Interviewer: The target is an RNA polymerase ECF-type sigma factor from Bacteroides pyogenes: MENEIELIKGCRAGSDSARKQLYTLYSQRMLAVCFRYTGDMDAAHDVLHDAFIKIFTNFSFRGDSSLTTWITRVMVTQSIDYLRREKKMSRLVVHEEQLPEVPDLPDMRERRSPKSN

The starting antibody Fv, numbered sequentially along each chain, is: VH: QVQLQQPGAELVKPGASVKLSCKASGYTFTNYFMHWVKQRPGRGLEWIGRILPIIDYTKYNEKFKSKATLTVDKPSSTAYMQLSSLTSEDSAVYYCARPDHDSGGGLYYWGQGTTLTVSS VL: QAVVTQESALTTSPGETVTLTCRSSTGAVTDFNFANWVQEKPDHLFTGLIGGTTNRFPGVPARFSGSLIGDKAALTITGAQTEDEAIYFCALFTNALTVFGGGTKLTVL

Computed backbone of the complex, before any changes:
Amino acid sequence: MENEIELIKGCRAGSDSARKQLYTLYSQRMLAVCFRYTGDMDAAHDVLHDAFIKIFTNFSFRGDSSLTTWITRVMVTQSIDYLRREKKMSRLVVHEEQLPEVPDLPDMRERRSPKSN
Amino acid sequence: QVQLQQPGAELVKPGASVKLSCKASGYTFTNYFMHWVKQRPGRGLEWIGRILPIIDYTKYNEKFKSKATLTVDKPSSTAYMQLSSLTSEDSAVYYCARPDHDSGGGLYYWGQGTTLTVSS
Amino acid sequence: QAVVTQESALTTSPGETVTLTCRSSTGAVTDFNFANWVQEKPDHLFTGLIGGTTNRFPGVPARFSGSLIGDKAALTITGAQTEDEAIYFCALFTNALTVFGGGTKLTVL
């Protein structure tokens, strides 16, 4: 509880020490959240990593919920974005048999820019 | 209070198709997987698949890929499972169930089940 | 495809401690299998008990606890009661699928 208040203040201030503490405190629990969606551990680590980059780049926690609830929402949102890409990628794999031999398939990560709620 | 409402029974003829419904209330329907489970006497529970309504993402047990189709109607917060080419092996109780994110995603909320009878 | 194995039946008495187990054919059960325990009472009444190996769902009596014991997931009922007579299913998350065990019929005499 005291650690949470100081942790939030540090993350708002962009402190590298606070960011490391936040990651250490939450990463294992949030890896499990991501993995429940991805079903693949490498993908879960990628989603987790990308989600924490977003958290650190724009620490927008306002205190309307617990810190845990907020971080979980970020993880779920990023995991849903992964599933959206996976669904689209599966369709591209089916169509690739029909494509000309040379066209570069676009990096699907570049297409997941739509905002979340 | 999360609730999953299913019709109690359906009676259908062999060879037909049926669309079983699961009306959800008490939570944000689009944000949670909806799972479907089959139960026959002496055979325990069989997981059919899951659907994530916000993106229509589905995952199926291979055994059921040619039998079951999962869909949703977001405005009515209703999940559907269509079963095709019905045989007596499809006679069972079918449940919808929703996981709880905060408890590691285990199936917590269950519908009452629909008893499907496939009979001539 | 993975096979999840449970005891077919167990008998206990009121006040006793009983442990049900859940084994996977693919290897040791870990926290990333998110062991889920579900109770079936007469007339197809299903209620979730435990998710994520250890996490008791809201309203579930404290006598129910989940754990990993050796290579298996376990459901322990500390001080069994007559209303605990039911069928208990475990489910494991494996290869992005949910796989149910065969269920354990618990008799409380």

None of these binders has been made or assayed, so every structure and outcome is a prediction.

Does the VH L52->V/VL F93->D design still hold onto the target as well as before?

Designer: No, it is predicted to hold on far less well. In the baseline, VH L52 rests on target I80, and VL F93 lies against target F35, R36 and G39. Shrinking one hydrophobic side chain and charging the other probably spoils that packing, but no reliable pose emerges.

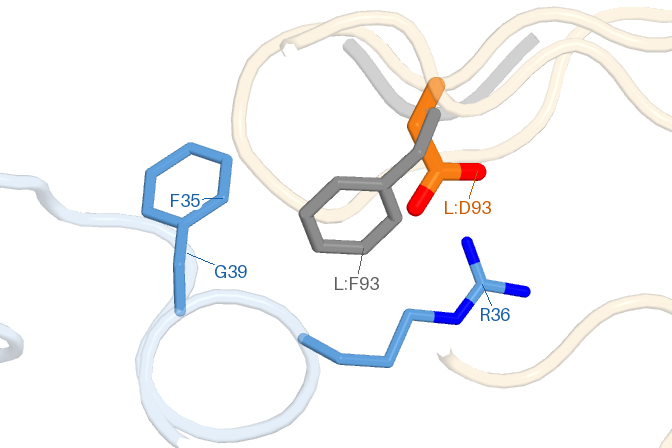
VL F93->D overlaid on the baseline pose, with the old side chain gray, the new one orange, and target F35, R36 and G39 blue. Dashes in these pictures mark polar contacts in a single prediction; the discussion ignores those that don't recur across predictions.

Interviewer: Is VH D56->G/VL F32->Q a gain or a loss for binding?

Designer: A predicted loss. The VL F32 ring covers a hydrophobic patch of target L31, A32, F35 and M41, where polar glutamine keeps only M41. VH G56 also loses aspartate's backbone hydrogen bond to target K87, and the pose shifts. Either swap could be responsible.

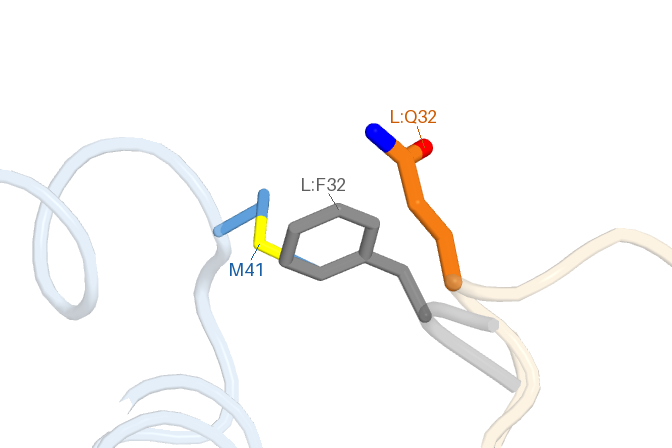
VL F32->Q beside target M41.

Interviewer: Would VH G106->S/VL F93->L count as affinity-maturing?

Designer: No, it sharply erodes predicted affinity. VH G106 grazes target R36, while serine makes no lasting contact. In a shifted pose, VL L93 keeps target F35 but loses R36 and G39, suggesting that hydrophobicity alone cannot replace the ring.

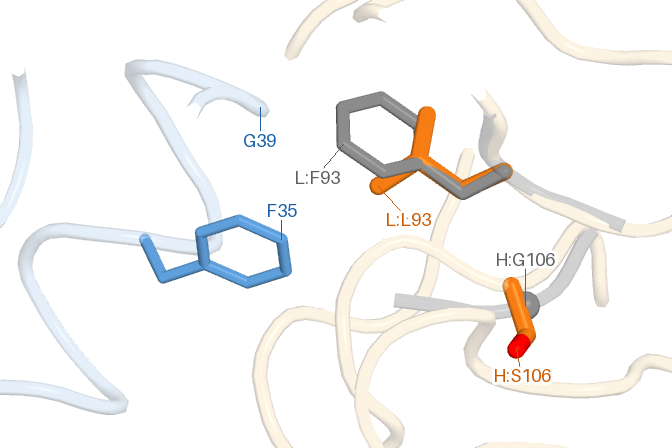
VL F93->L and VH G106->S with target F35 and G39.

Interviewer: Is VH H101->F/VH G105->Q/VL F93->V stronger or weaker than the baseline?

Designer: Much weaker, as modelled. VH H101 hydrogen-bonds to target Y37 and touches V76. Phenylalanine cannot form that bond, and both it and VH Q105 settle against target R36 as the binder moves. The short VL V93 only brushes target F35.

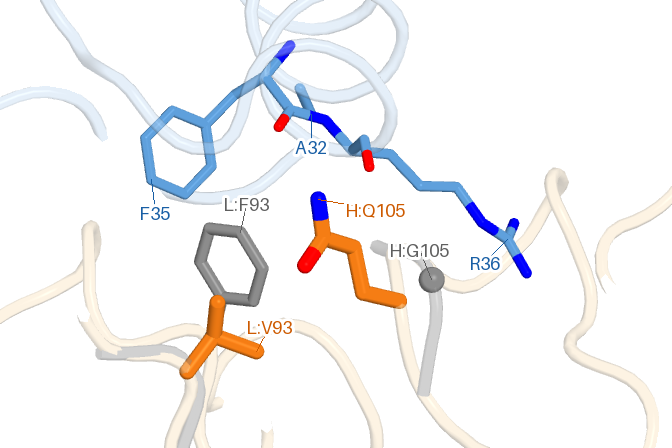
VL F93->V and VH G105->Q with target A32, F35 and R36.

Interviewer: What would you expect from VH G105->D/VL F93->L?

Designer: Expect much weaker binding. VH G105 sits at the edge of target R36, yet aspartate finds no steady contact, despite its complementary charge. VL L93 again reaches only target F35.

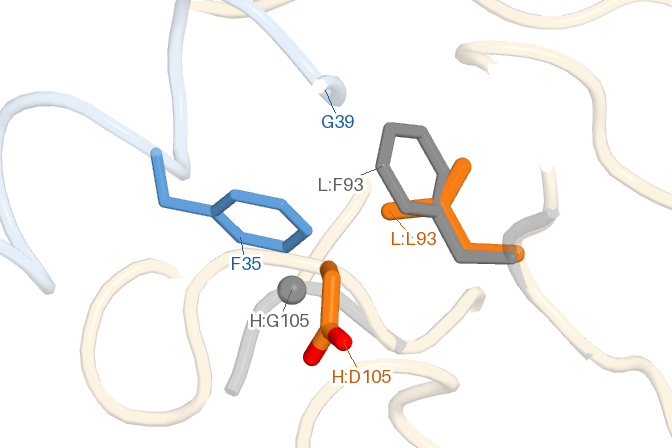
VL F93->L and VH G105->D with target F35 and G39.

Interviewer: True or false: VH L52->P/VH G105->S boosts affinity.

Designer: False; predicted affinity falls steeply. The original residues meet target I80 and, faintly, R36, respectively. Proline could distort CDR-H2 and serine could restrict CDR-H3, but without a dependable pose that remains conjecture.

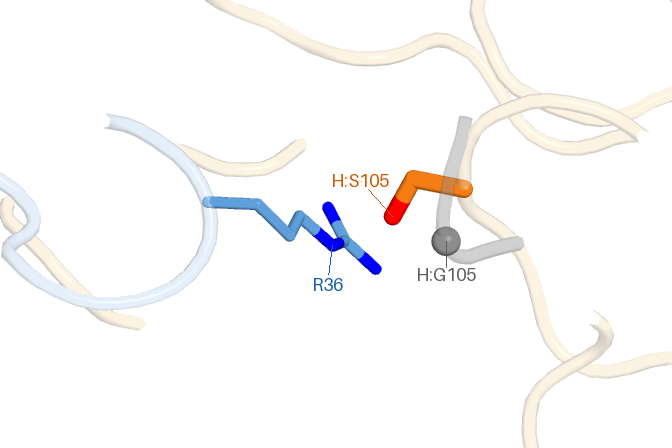
VH G105->S overlaid on the baseline pose near target R36.

Interviewer: Does VH Y57->F/VL F34->K hold on as well as the baseline?

Designer: No, it is predicted to hold less well. Without the hydroxyl, VH F57 loses the hydrogen bond to target E86, keeping L83. VL F34 spans target A32, F35 and R36, whereas lysine retains only F35, perhaps because its positive charge is unwelcome beside arginine.

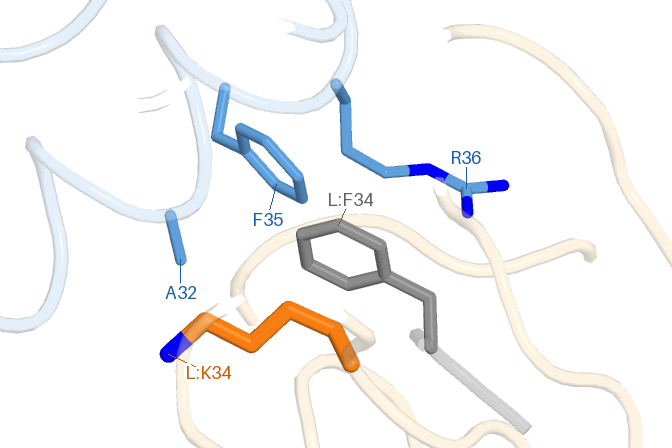
VL F34->K with target A32, F35 and R36.

Interviewer: In your view, is VH I55->Y/VH D56->W a gain or a loss?

Designer: Seemingly a loss, as computed. VH I55 nestles against target I80, L83 and R84, and both original residues make backbone hydrogen bonds to target K87. The binder now docks differently, with tyrosine against target R84 and K87, tryptophan disengaged, and those bonds gone. The rings may be too bulky here.

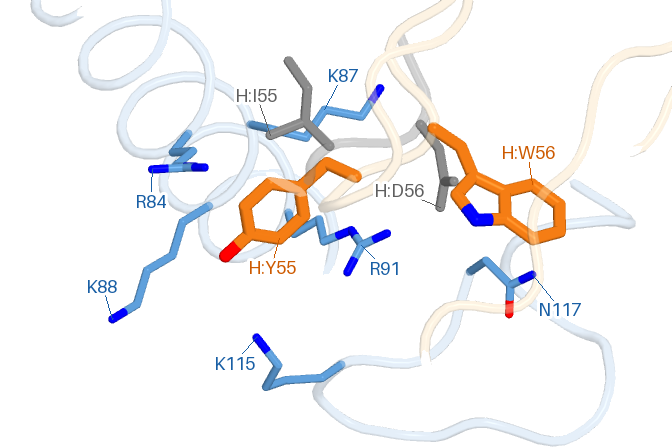
VH I55->Y and VH D56->W with target R84, K87, K88 and R91.

Interviewer: Would VH F33->L/VH I54->F mature affinity?

Designer: No, computed affinity drops greatly. At VH 33, leucine keeps target Y37 but trades L83 for R36. VH F54 adds target R84, V102 and P103 to I80. However, the pose shifts, parting VH I55 from target I80 and VL F32 from target A32 and F35. Those losses may outweigh the additions.

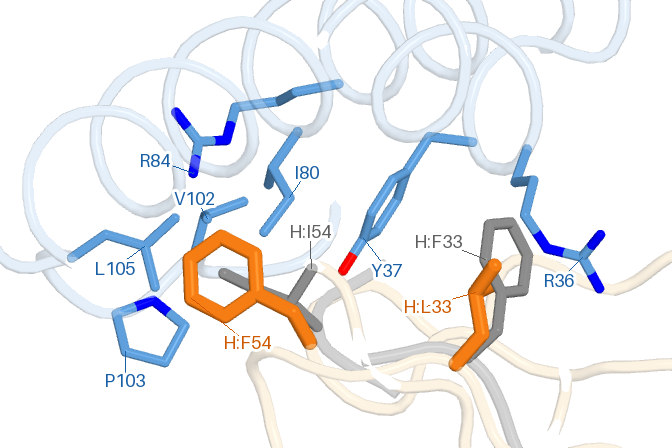
VH I54->F and VH F33->L with target R36, Y37, I80, R84, V102 and P103.

Interviewer: Which describes VL F32->Y/VL F93->Y/VL A96->S, stronger or weaker?

Designer: Far weaker, by prediction. VL Y32 retains only target M41, and VL Y93 only target F35, while VL 96 skims target G39 either way. The added hydroxyls plausibly fit poorly on this largely nonpolar surface.

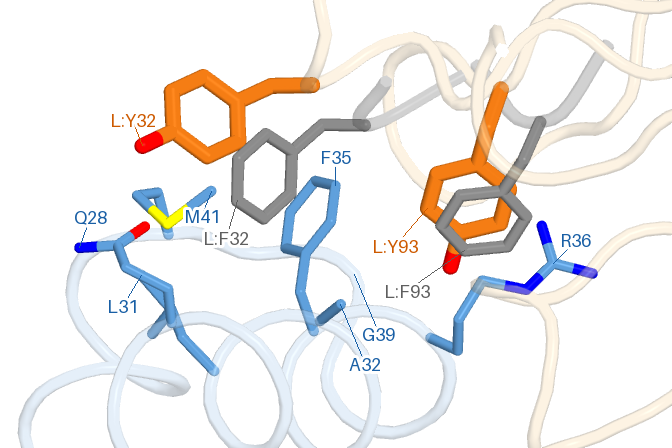
VL F32->Y and VL F93->Y with target L31, A32, F35, R36, G39 and M41.

Interviewer: What should I expect from VH L52->G/VH G106->V/VL F32->S?

Designer: Expect far weaker binding. The swaps remove the leucine on target I80 and the ring on the target's L31 patch, and add bulk near target R36. No trustworthy pose emerges, so their effects cannot be separated.

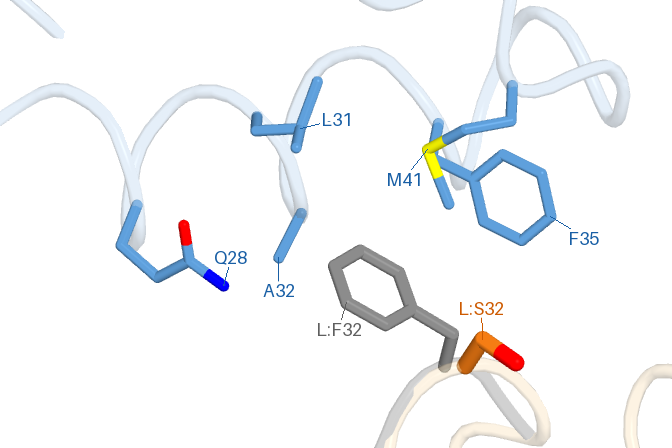
VL F32->S overlaid on the baseline pose with target L31, A32, F35 and M41.

Interviewer: True or false: VL F32->W/VL T94->I raises affinity.

Designer: True, predicted affinity goes up, and this design replaces the start as the baseline. Tryptophan preserves the contacts with target L31, A32, F35 and M41, and its broader ring may cover them better. Elsewhere, target Y37 gains a backbone hydrogen bond from VH N31 and packing from VH L52. VL 94 has no stable target contact before or after, but could contribute indirectly.

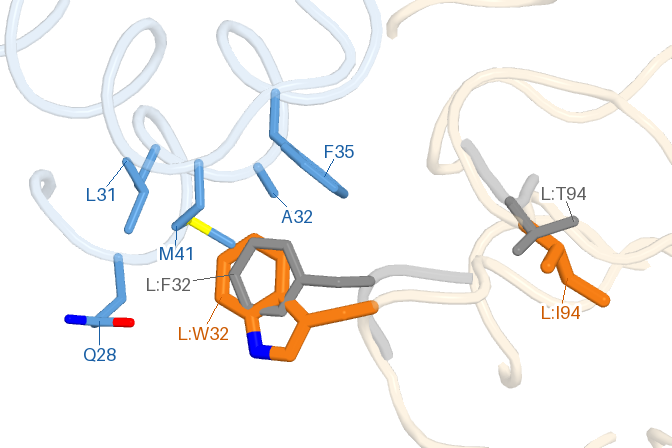
VL F32->W and VL T94->I with target L31, A32, F35 and M41.

Interviewer: Does VL W32->F/VL F93->E hold on as well as that baseline?

Designer: No, its modelled grip is weaker. VL E93 forms a salt bridge with target R36, but the ring's packing is gone. In a different pose, VL F32 leaves the hydrophobic patch for target Q28 and R29. The charge pair apparently cannot compensate.

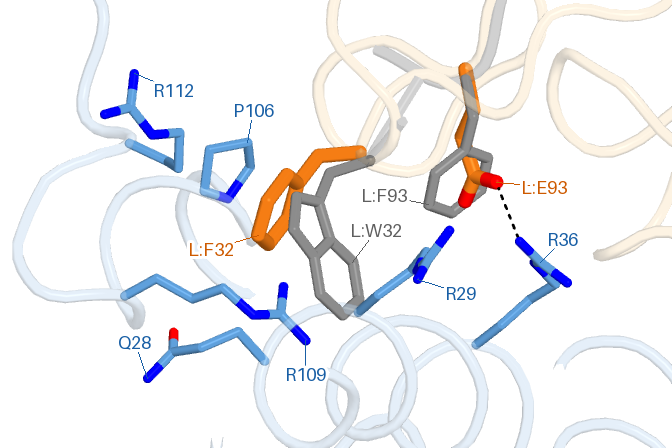
VL W32->F and VL F93->E with target Q28, R29 and R36.

Interviewer: Is VH I54->P/VL F34->W a gain or a loss?

Designer: A large predicted loss. VH P54 still touches target I80. VL W34 keeps target A32 and R36 but loses F35, and VL A96 comes away from target G39. These modest changes hardly explain the size of the drop; proline may also strain its loop.

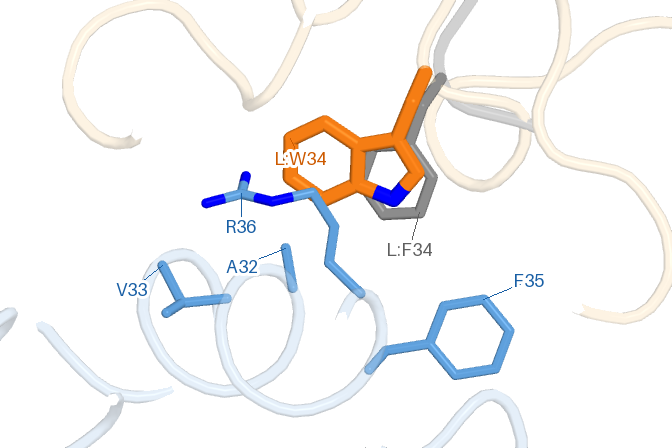
VL F34->W with target A32, V33, F35 and R36.

Interviewer: Would VH Y57->W/VH D100->F/VH S103->T be affinity-maturing?

Designer: Yes, it matures predicted affinity and becomes the baseline. VH Y57 has only target L83 by this stage; tryptophan keeps it and restores the hydrogen bond to target E86. The other positions, previously disengaged, now reach the target: VH T103 meets its V33 and hydrogen-bonds to its R36, while VH F100 grazes its V102 and D104. The pose shifts, shedding some contacts with target Y37 and bringing VL D31 to target M108 and R111. No single swap can claim the gain.

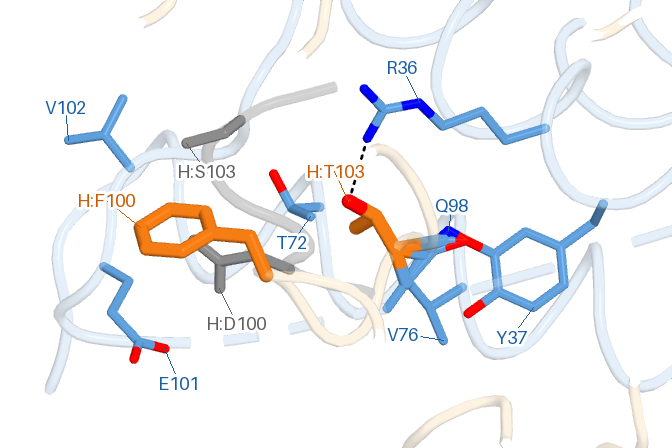
VH S103->T and VH D100->F with target R36, Y37 and V102.

Interviewer: Is VH I54->K/VL A96->G a stronger or a weaker binder?

Designer: Stronger, as predicted, so both swaps join the baseline. VH I54 scarcely reaches target I80, whereas lysine lies against it, presumably using its long hydrocarbon stem. VL G96 replaces packing on target G39 with a hydrogen bond between backbones, perhaps because losing the methyl allows a closer approach. The pose shifts, and VL D31 loses its salt bridge to target R111.

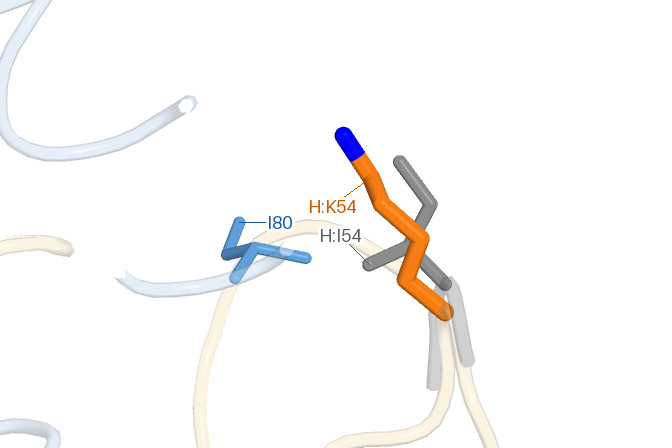
VH I54->K beside target I80.

Interviewer: What would you expect from VL D31->E/VL N33->P?

Designer: Expect weaker binding, so the baseline stays. Neither position steadily touches the target before or after, so contacts do not explain this. Proline might disturb the loop carrying VL W32 and F34.

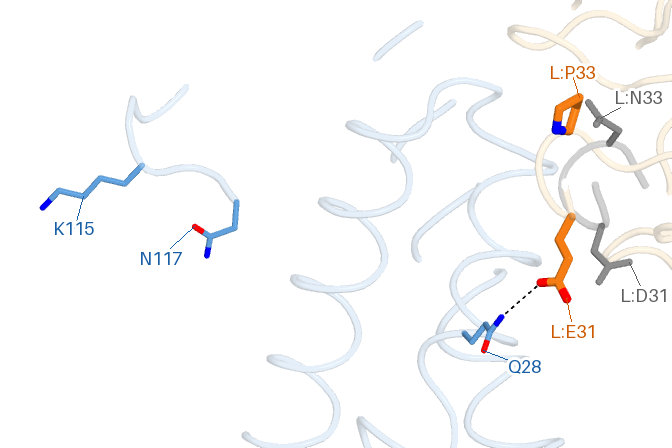
VL D31->E and VL N33->P with target Q28, K115 and N117.

Interviewer: Which design comes out best overall?

Designer: The one carrying VH I54->K/Y57->W/D100->F/S103->T and VL F32->W/T94->I/A96->G. It is predicted to bind far better than the start, with a confidently modelled interface.

Its sequence is: VH: QVQLQQPGAELVKPGASVKLSCKASGYTFTNYFMHWVKQRPGRGLEWIGRILPKIDWTKYNEKFKSKATLTVDKPSSTAYMQLSSLTSEDSAVYYCARPFHDTGGGLYYWGQGTTLTVSS VL: QAVVTQESALTTSPGETVTLTCRSSTGAVTDWNFANWVQEKPDHLFTGLIGGTTNRFPGVPARFSGSLIGDKAALTITGAQTEDEAIYFCALFINGLTVFGGGTKLTVL

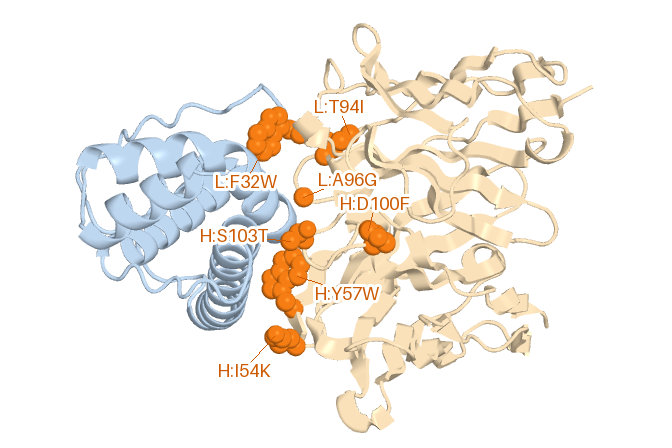
The final complex, with the target pale blue, the binder pale orange, and side chains that differ from the start as orange spheres.

Interviewer: What does this target want from a binder?

Designer: The predictions favor aromatic rings around target F35: tryptophan at VL 32 and phenylalanine at VL 34 and 93, with glycine at VL 96 bonding to the backbone of target G39.

Along the target helix from I80 to K87, they favor aliphatic packing from VH L52, K54 and I55, backbone hydrogen bonds from VH I55 and D56 to target K87, and a ring at VH 57 that can donate a hydrogen bond to target E86. VH F33 rests on target Y37, VH T103 meets target V33, and VH D102 makes a backbone hydrogen bond to target Y37 and a salt bridge with target R73.

Because the swaps come in groups, the warnings are inferences. The predictions favor avoiding aliphatic, charged or hydroxyl-bearing replacements for VL F93, polar side chains at VL 32, lysine or tryptophan at VL 34, smaller residues at VH 52, large rings at VH 54 to 56, and new prolines in the contacting loops.